Q: The target is an NADPH-dependent FMN reductase-like domain-containing protein from Clostridia, possibly just one domain of it.

Target sequence: MKTLFIYFSYTGSGDLVAERLASKGAEVRKVQMKKALPRSFFFGILKGGFLALTKKKSALLDWNKNIEGYDHIIIGSPIWNARISSPINTVLSSLSLENKPLTFVFYAGSGTGKNAEMRVANEYPNAKVLFLKEPKKYQEELDKLDPLL

Starting minibinder: DDDDFLENLLDELDDPDNRKELKMLRRIAREYKRKFGEPDEFNKEATLEVFRKVLKEFYPEDVEEFEELIDGNEMAQNVHARILYSTILLFLKQ

Structure prediction before any mutation:
């Protein structure tokens, strides 16, 4: 089984997820916002939350969109304002995922994301959803990734 | 949602790399109190004014982006001010 992890990481949680999945044989692709969030972390999370609330698709730096040849796609996103992050909105709009086994991995401070969960249930009804609560702080949360591979 | 935001914020502020941010948030709360007194009810204009001033002190490069975000945008003003005001209340309890 050939697994691909495509993800965005704002504060490093996504990078920890990517490291764990790569150690288990997954290929990883990190996406980066073309226009970075503000230098202030606080203002950055305010703006990020607003972008998520308004369902914006943030522009990305060039990235590899070719998912042919992979049996399982894992999409990684932080949760902003209970929602999928704006750079991952762009990833989802750029890919045809209906013919691939699909898992979402969400890194969330509260360990939840109700609007993200409902959106996935509606738009990707066969996808699996996994929430990690603050994996930078609670690194045992990363053990939840192991059954995915 | 304000509860999820504040919980995430407090968890990230435990990171030592965010000490400048913690100083900024404390300064925002102090400046609000200094200029407008104890908060008693939500005041959008006062909250945004204080944030703008302190943001300019700590991150002057972000000020133009903040002004562009809220300029002529009532929704952006309200959303940001509500979260900022809740943050001010949190830090004044300290």
């Amino acid at each position: 089984m050939k697994t691909l992890f495509i993800y965005f990481s704002y504060t490093g949680s996504g990078d920890l997820v990517a490291e764990r999945l790569a150690s288990k044989g997954a290929e990883v692709r990190k996406v980066q916002m073309k226009k970075a969030l503000p230098r202030s972390f606080f203002f950055g999370i305010l703006k990020g939350g607003f972008l998520a609330l308004t369902k914006k698709k943030s522009a990305l730096l060039d990235w590899n969109k070719n998912i042919e040849g992979y049996d399982h796609i894992i999409i990684g996103s932080p949760i902003w304002n209970a929602r999928i992050s704006s750079p991952i909105n762009t990833v989802l709009s750029s890919l045809s995922l209906e013919n691939k086994p699909l898992t979402f991995v969400f890194y969330a401070g509260s360990g939840t994301g109700k609007n993200a969960e409902m959106r996935v249930a509606n738009e990707y009804p066969n996808a699996k959803v996994l929430f990690l609560k603050e994996p930078k702080k609670y690194q045992e949360e990363l053990d939840k990734l192991d059954p995915l591979l | 949602d304000d509860d999820d935001f504040l919980e995430n914020l407090l968890d990230e502020l435990d990171d030592p790399d965010n000490r400048k941010e913690l100083k900024m948030l404390r300064r925002i709360a102090r400046e609000y109190k200094r200029k407008f007194g104890e908060p008693d009810e939500f005041n959008k204009e006062a909250t945004l004014e204080v944030f703008r001033k302190v943001l300019k002190e700590f991150y002057p490069e972000d000020v133009e982006e903040f002004e562009e975000l809220i300029d002529g945008n009532e929704m952006a003003q309200n959303v940001h001010a509500r979260i900022l005001y809740s943050t001010i209340l949190l830090f004044l309890k300290q």

A: Nothing here has been measured, and every structure and effect on binding is a model's prediction.

Q: What does H80E do to the starting design?

A: It is predicted to be deleterious, so the starting design remains the reference. The binder's H80, on helix 5, rests against the target's L46 and F50. Glutamate keeps only L46, and the neighboring binder residue V79 also loses F50. A negative charge is probably a poor match for these nonpolar side chains, even though the binder's E65 picks up a salt bridge to the target's K35.

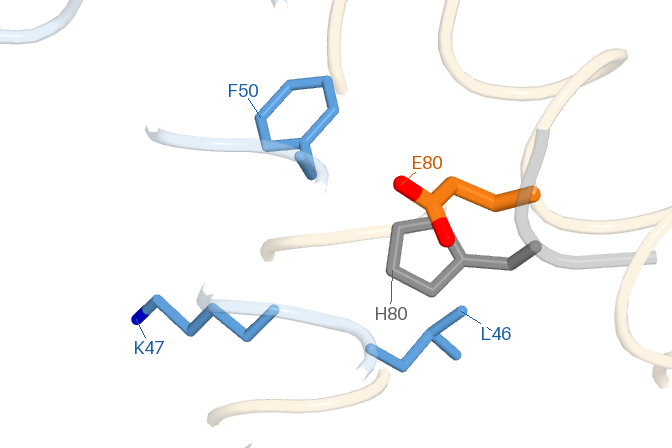
H80E is shown beside the target's L46, K47 and F50, with the old side chain in gray, the new one in orange and target residues in blue. These views use one predicted model apiece and draw its polar contacts as dashes; only those that persist from model to model count as bonds in the text.

Q: How does D11E+E12K compare?

A: This design ranks lower and is dropped. Both positions are on the binder's helix 1. Residue 11 stays acidic and close to the target's E134, so that pairing of like charges persists. E12 touches the target's T11 and F41 and forms a salt bridge with K136, whereas lysine retains only F41. Putting a positive charge near K136 may be the cost, but the substitutions are not separated.

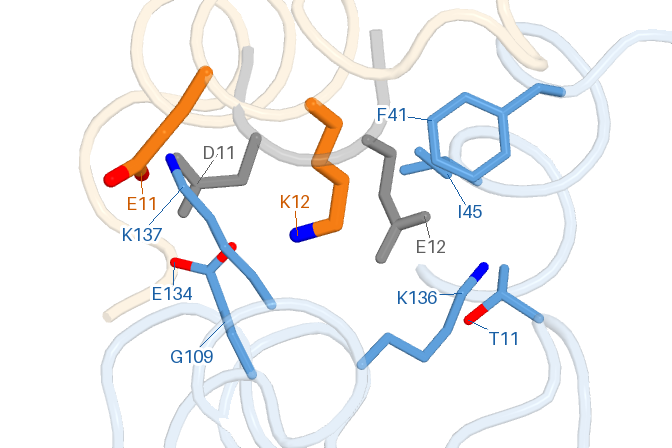
D11E+E12K is shown with nearby target residues, including T11, F41, E134 and K136.

Q: And E21D?

A: The calculation favors it, and it becomes the reference. From helix 2, the binder's E21 hydrogen bonds to the target's S40 and to the backbone of F41 and F42, where a target helix begins. Aspartate keeps these bonds, and the binder's N18 now reaches the target's F41. A carboxylate suits the exposed backbone NH groups at the start of a helix. The shorter side chain may hold it there with less flexibility, although the largely unchanged contacts do not establish that.

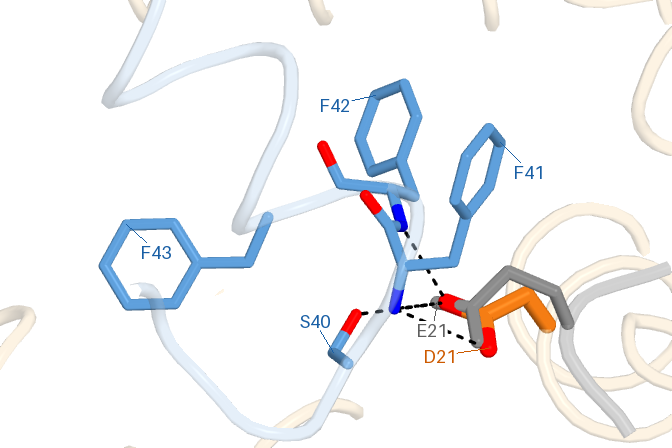
E21D is shown with the target's S40, F41, F42 and F43.

Q: What happens with D21F+D62E+H80F?

A: It is expected to be a far weaker binder, with no reliable placement on the target, and is discarded. Phenylalanine cannot make the side-chain hydrogen bonds of the binder's D21. On helix 4, the binder's D62 bonds to the backbone of the target's R39 and S40, an arrangement that a longer glutamate might upset. H80F changes the ring next to the target's L46 and F50. Any of them could contribute to the loss.

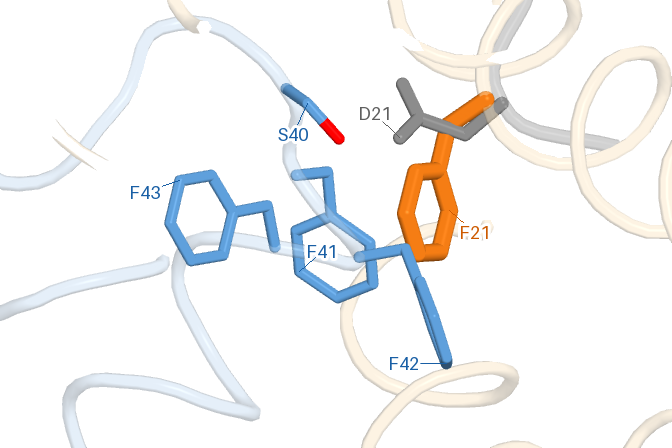
D21F is shown near the target's S40, F41, F42 and F43, with the variant laid onto the earlier design's pose.

Q: What about N18Y?

A: It is predicted to be neutral, so N18 stays. This binder loop residue lies against the target's F41 as either asparagine or tyrosine. The binder's L13 gains contact with F41, while its F5 loses the target's F42. An aromatic ring is a reasonable partner for F41, but the changes may simply offset one another.

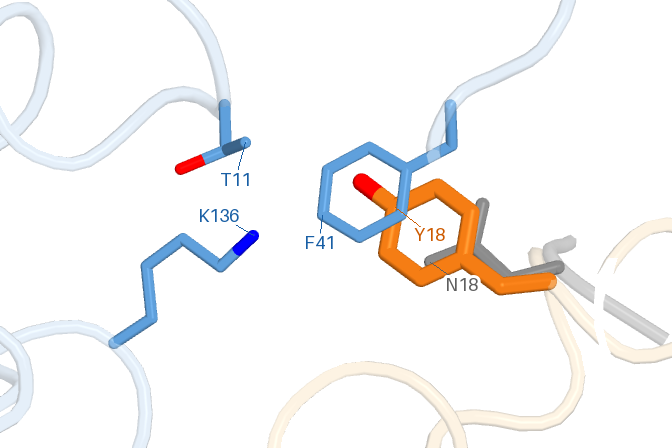
N18Y is shown with the target's T11, F41 and K136.

Q: How does D4E+D14E fare?

A: The pair is predicted to be beneficial and is carried into the reference. Neither aspartate, both on the binder's helix 1, has a steady target contact. With its extra methylene, E4 reaches the target's loop residue S110, touching it and forming a hydrogen bond. E14 has no steady partner in this model. The added reach at position 4 is the visible explanation, though glutamate also suits helices better than aspartate, and either substitution could matter.

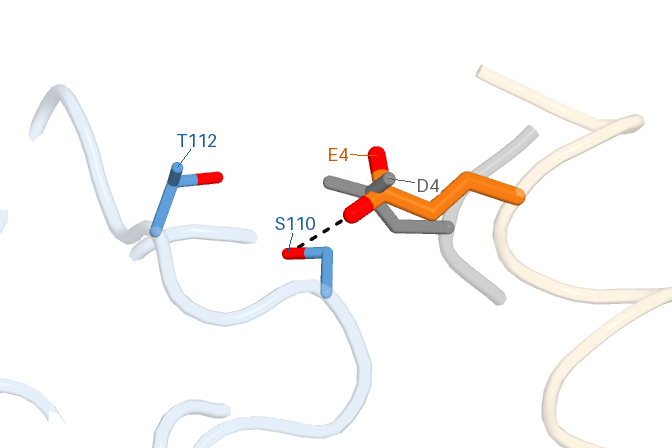
D4E is shown with the target's S110 and T112.

Q: What is the effect of E4L+D11N+E12R?

A: The calculation disfavors it, leaving the reference unchanged. Leucine at binder position 4 loses the hydrogen bond to the target's S110. N11 avoids the like charge of the target's E134, but gives up a salt bridge that D11 makes with K137 in the reference. R12 still touches the target's F41 but has no bridge to K136. Removing these acids together plausibly leaves helix 1 less suited to the target's serine and lysines.

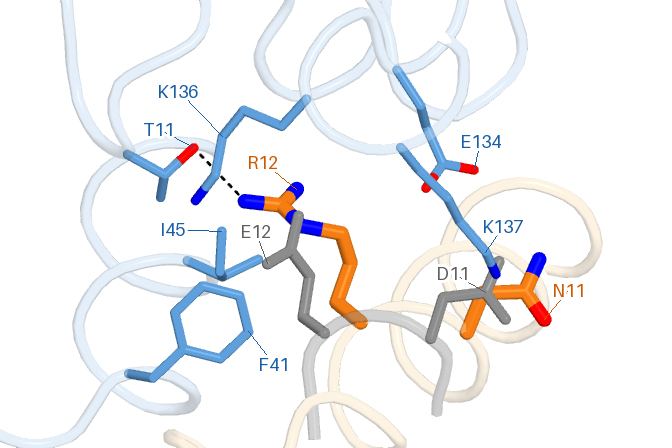
D11N and E12R are shown with nearby target residues, including F41, E134, K136 and K137.

Q: And L9F+M24V+L69I?

A: That combination is predicted to be severely damaging and is not kept. The model finds no dependable binding arrangement. In the reference, the binder's L9 on helix 1 and M24 on helix 2 both meet the target's F42, while L69 on helix 4 lies against F43 and F50. All the replacements are hydrophobic, so shape is the likelier problem: phenylalanine is bulkier, and valine and isoleucine branch close to the backbone. Their individual effects are unknown.

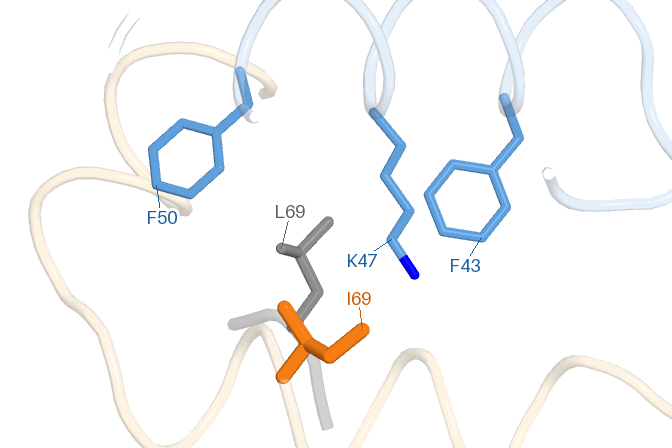
L69I is shown near the target's F43, K47 and F50, with the variant laid onto the earlier design's pose.

Q: What does N18Y do now that E4 and E14 are present?

A: It ranks about level with the reference and is again left out. Tyrosine keeps the loop's contact with the target's F41. Elsewhere, the binder's F5, N8 and E12 lose their respective contacts with the target's F42, G109 and K136. The unchanged ranking suggests that these helix 1 contacts are not decisive.

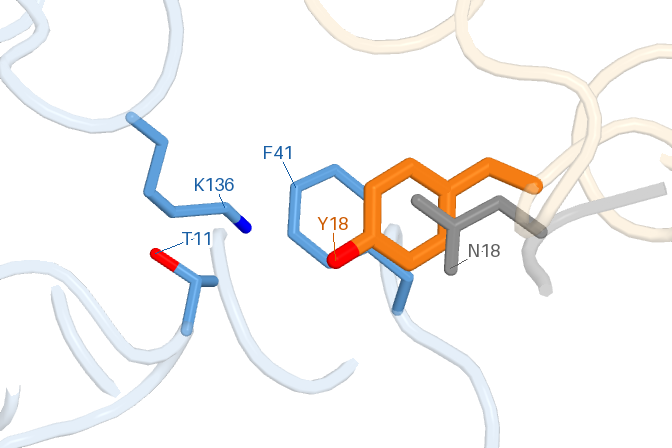
N18Y is shown beside the target's T11, F41 and K136.

Q: How about N18Y+H80I+I83Q?

A: This is expected to be a stronger binder, and all three substitutions enter the reference. The binder's Y18 sits against the target's F41, now joined by the binder's L13. On helix 5, I80 only grazes the target's L46 and lacks histidine's contact with F50, while Q83 touches L46 as isoleucine did. The binder's L69 also gains the target's K47.

Since N18Y alone is neutral, the helix 5 changes probably contribute, but the contacts do not explain how. The result does suggest that the trouble with H80E is its charge more than the missing ring.

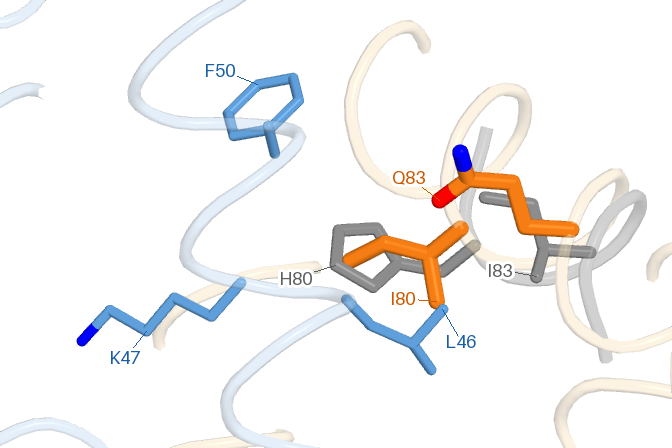
H80I and I83Q are shown with the target's L46, K47 and F50.

Q: What comes of E12Q+F36Y+M75L?

A: The set is predicted to be tolerated, with no gain, so the reference stands. The binder's Q12 keeps the target's F41 but loses the salt bridge to K136. Position 36, on helix 2, has no steady target contact either way. On helix 5, M75 spans the target's F50, L53 and T54, while leucine reaches only F50. The contacts with L53 and T54 therefore appear dispensable in this combination.

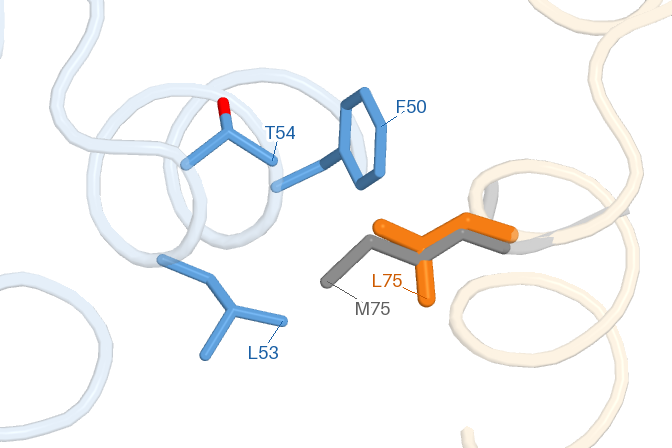
M75L is shown with the target's F50, L53 and T54.

Q: And E12Q alone?

A: It is predicted to be neutral and is not adopted. Glutamine, similar in size but uncharged, preserves the contact with the target's F41 without the bridge to K136. That bridge evidently adds little. The lower ranks of the designs containing E12K or E12R thus more likely reflect the positive charge or the accompanying substitutions.

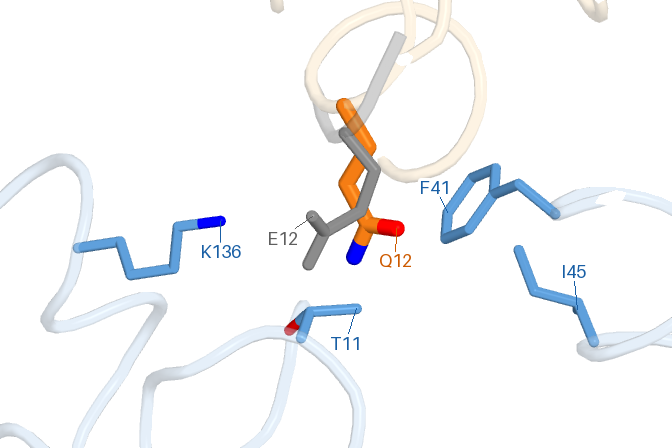
E12Q is shown with the target's T11, F41, I45 and K136.

Q: What about E12Q+Y85F?

A: The calculation has no clear preference, so the reference is retained. The binder's Q12 again keeps the target's F41 and gives up K136. Residue 85, on the binder's helix 5, makes no steady target contact with or without its hydroxyl, consistent with the lack of effect.

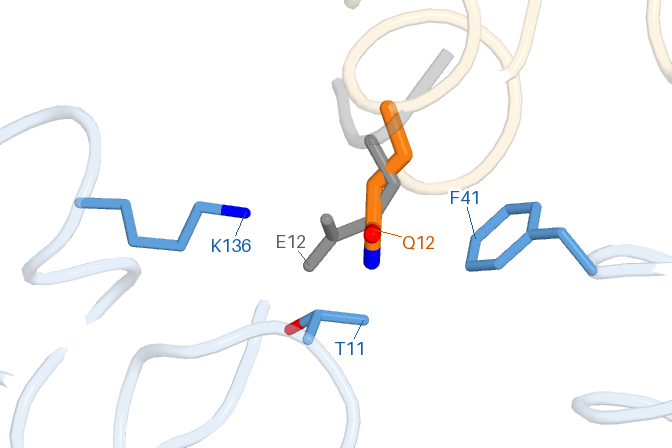
E12Q is shown near the target's T11, F41 and K136.

Q: How does D21N do?

A: It ranks far lower, and D21 stays. Asparagine is almost the same size, yet it loses the hydrogen bonds to the target's S40 and the backbone of F41 and F42, and merely brushes F41. The binder's E4 also loses the target's S110. An amide has no charge and replaces an accepting oxygen with a donor, which likely suits the start of the target helix poorly. With both glutamate and aspartate making these bonds, the carboxylate appears to be the key feature.

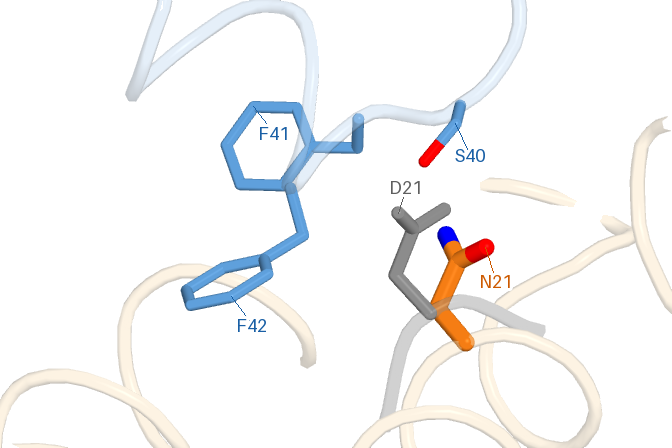
D21N is shown with the target's S40, F41 and F42.

Q: What does L84V change?

A: It is predicted to be tolerated without benefit, so L84 is kept. From helix 5, either side chain touches the target's F42. With valine, the binder's F5 also meets the target's F42 and L46, perhaps compensating for the smaller side chain.

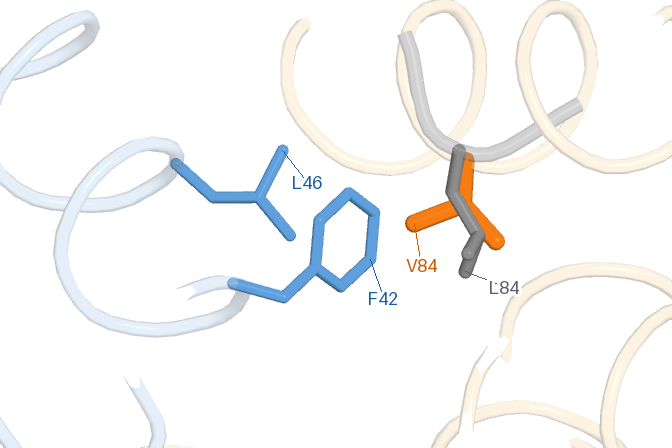
L84V is shown with the target's F42 and L46.

Q: And L25M+A76M?

A: This design is strongly disfavored by the calculation and is set aside. The binder's residue 25, on helix 2, still touches the target's F42, and residue 76, on helix 5, still touches F50. However, the binder's L69 loses F50, and its E68 loses a salt bridge to the target's K35. A methionine replacing the small alanine may crowd F50 and displace helix 4, though L25M could share the blame.

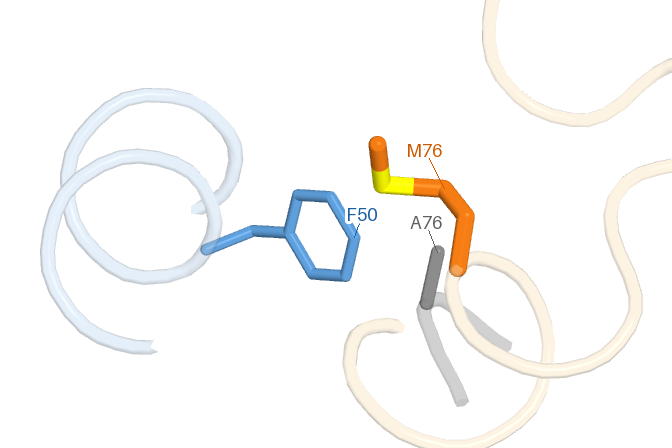
A76M is shown with the target's F50.

Q: Which design is best overall, and what does this target want from a binder?

A: The best is D4E+D14E+N18Y+E21D+H80I+I83Q, which ranks far higher than the start and has a confidently predicted interface.

Its sequence is: DDDEFLENLLDELEDPDYRKDLKMLRRIAREYKRKFGEPDEFNKEATLEVFRKVLKEFYPEDVEEFEELIDGNEMAQNVIARQLYSTILLFLKQ

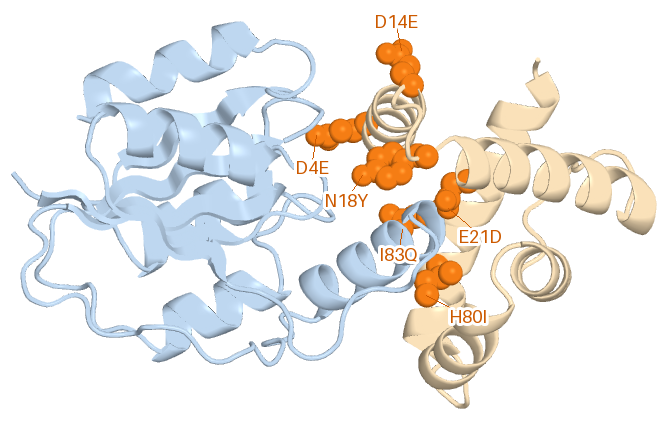
The whole final complex is shown with the target in pale blue, the binder in pale orange and the side chains that differ from the start as orange spheres.

The predictions favor a hydrophobic surface fitted around the target's F42, F43 and F50. The binder's L9, M24, L25 and L84 surround F42, its F51, L55 and F66 meet F43, and its L69, A76 and V79 meet F50. Several reshaping substitutions at once are risky here, and position 76 is probably best kept small.

The clearest polar preference is a carboxylate at binder position 21, ideally aspartate, facing the target's S40 and the backbone of F41 and F42. The binder's D62 bonds to the backbone just before it and is prudent to keep, though it is never changed alone.

At the edge, the predictions favor glutamates at binder positions 4 and 14 as a pair, which in the final model reach the target's S110 and T112, and K137, respectively. Y18, I80 and Q83 are favored as a set, and positions 12, 36, 75, 84 and 85 tolerate conservative changes. The calculations argue against asparagine at 21, glutamate at 80 and, less certainly, a positive charge at 12.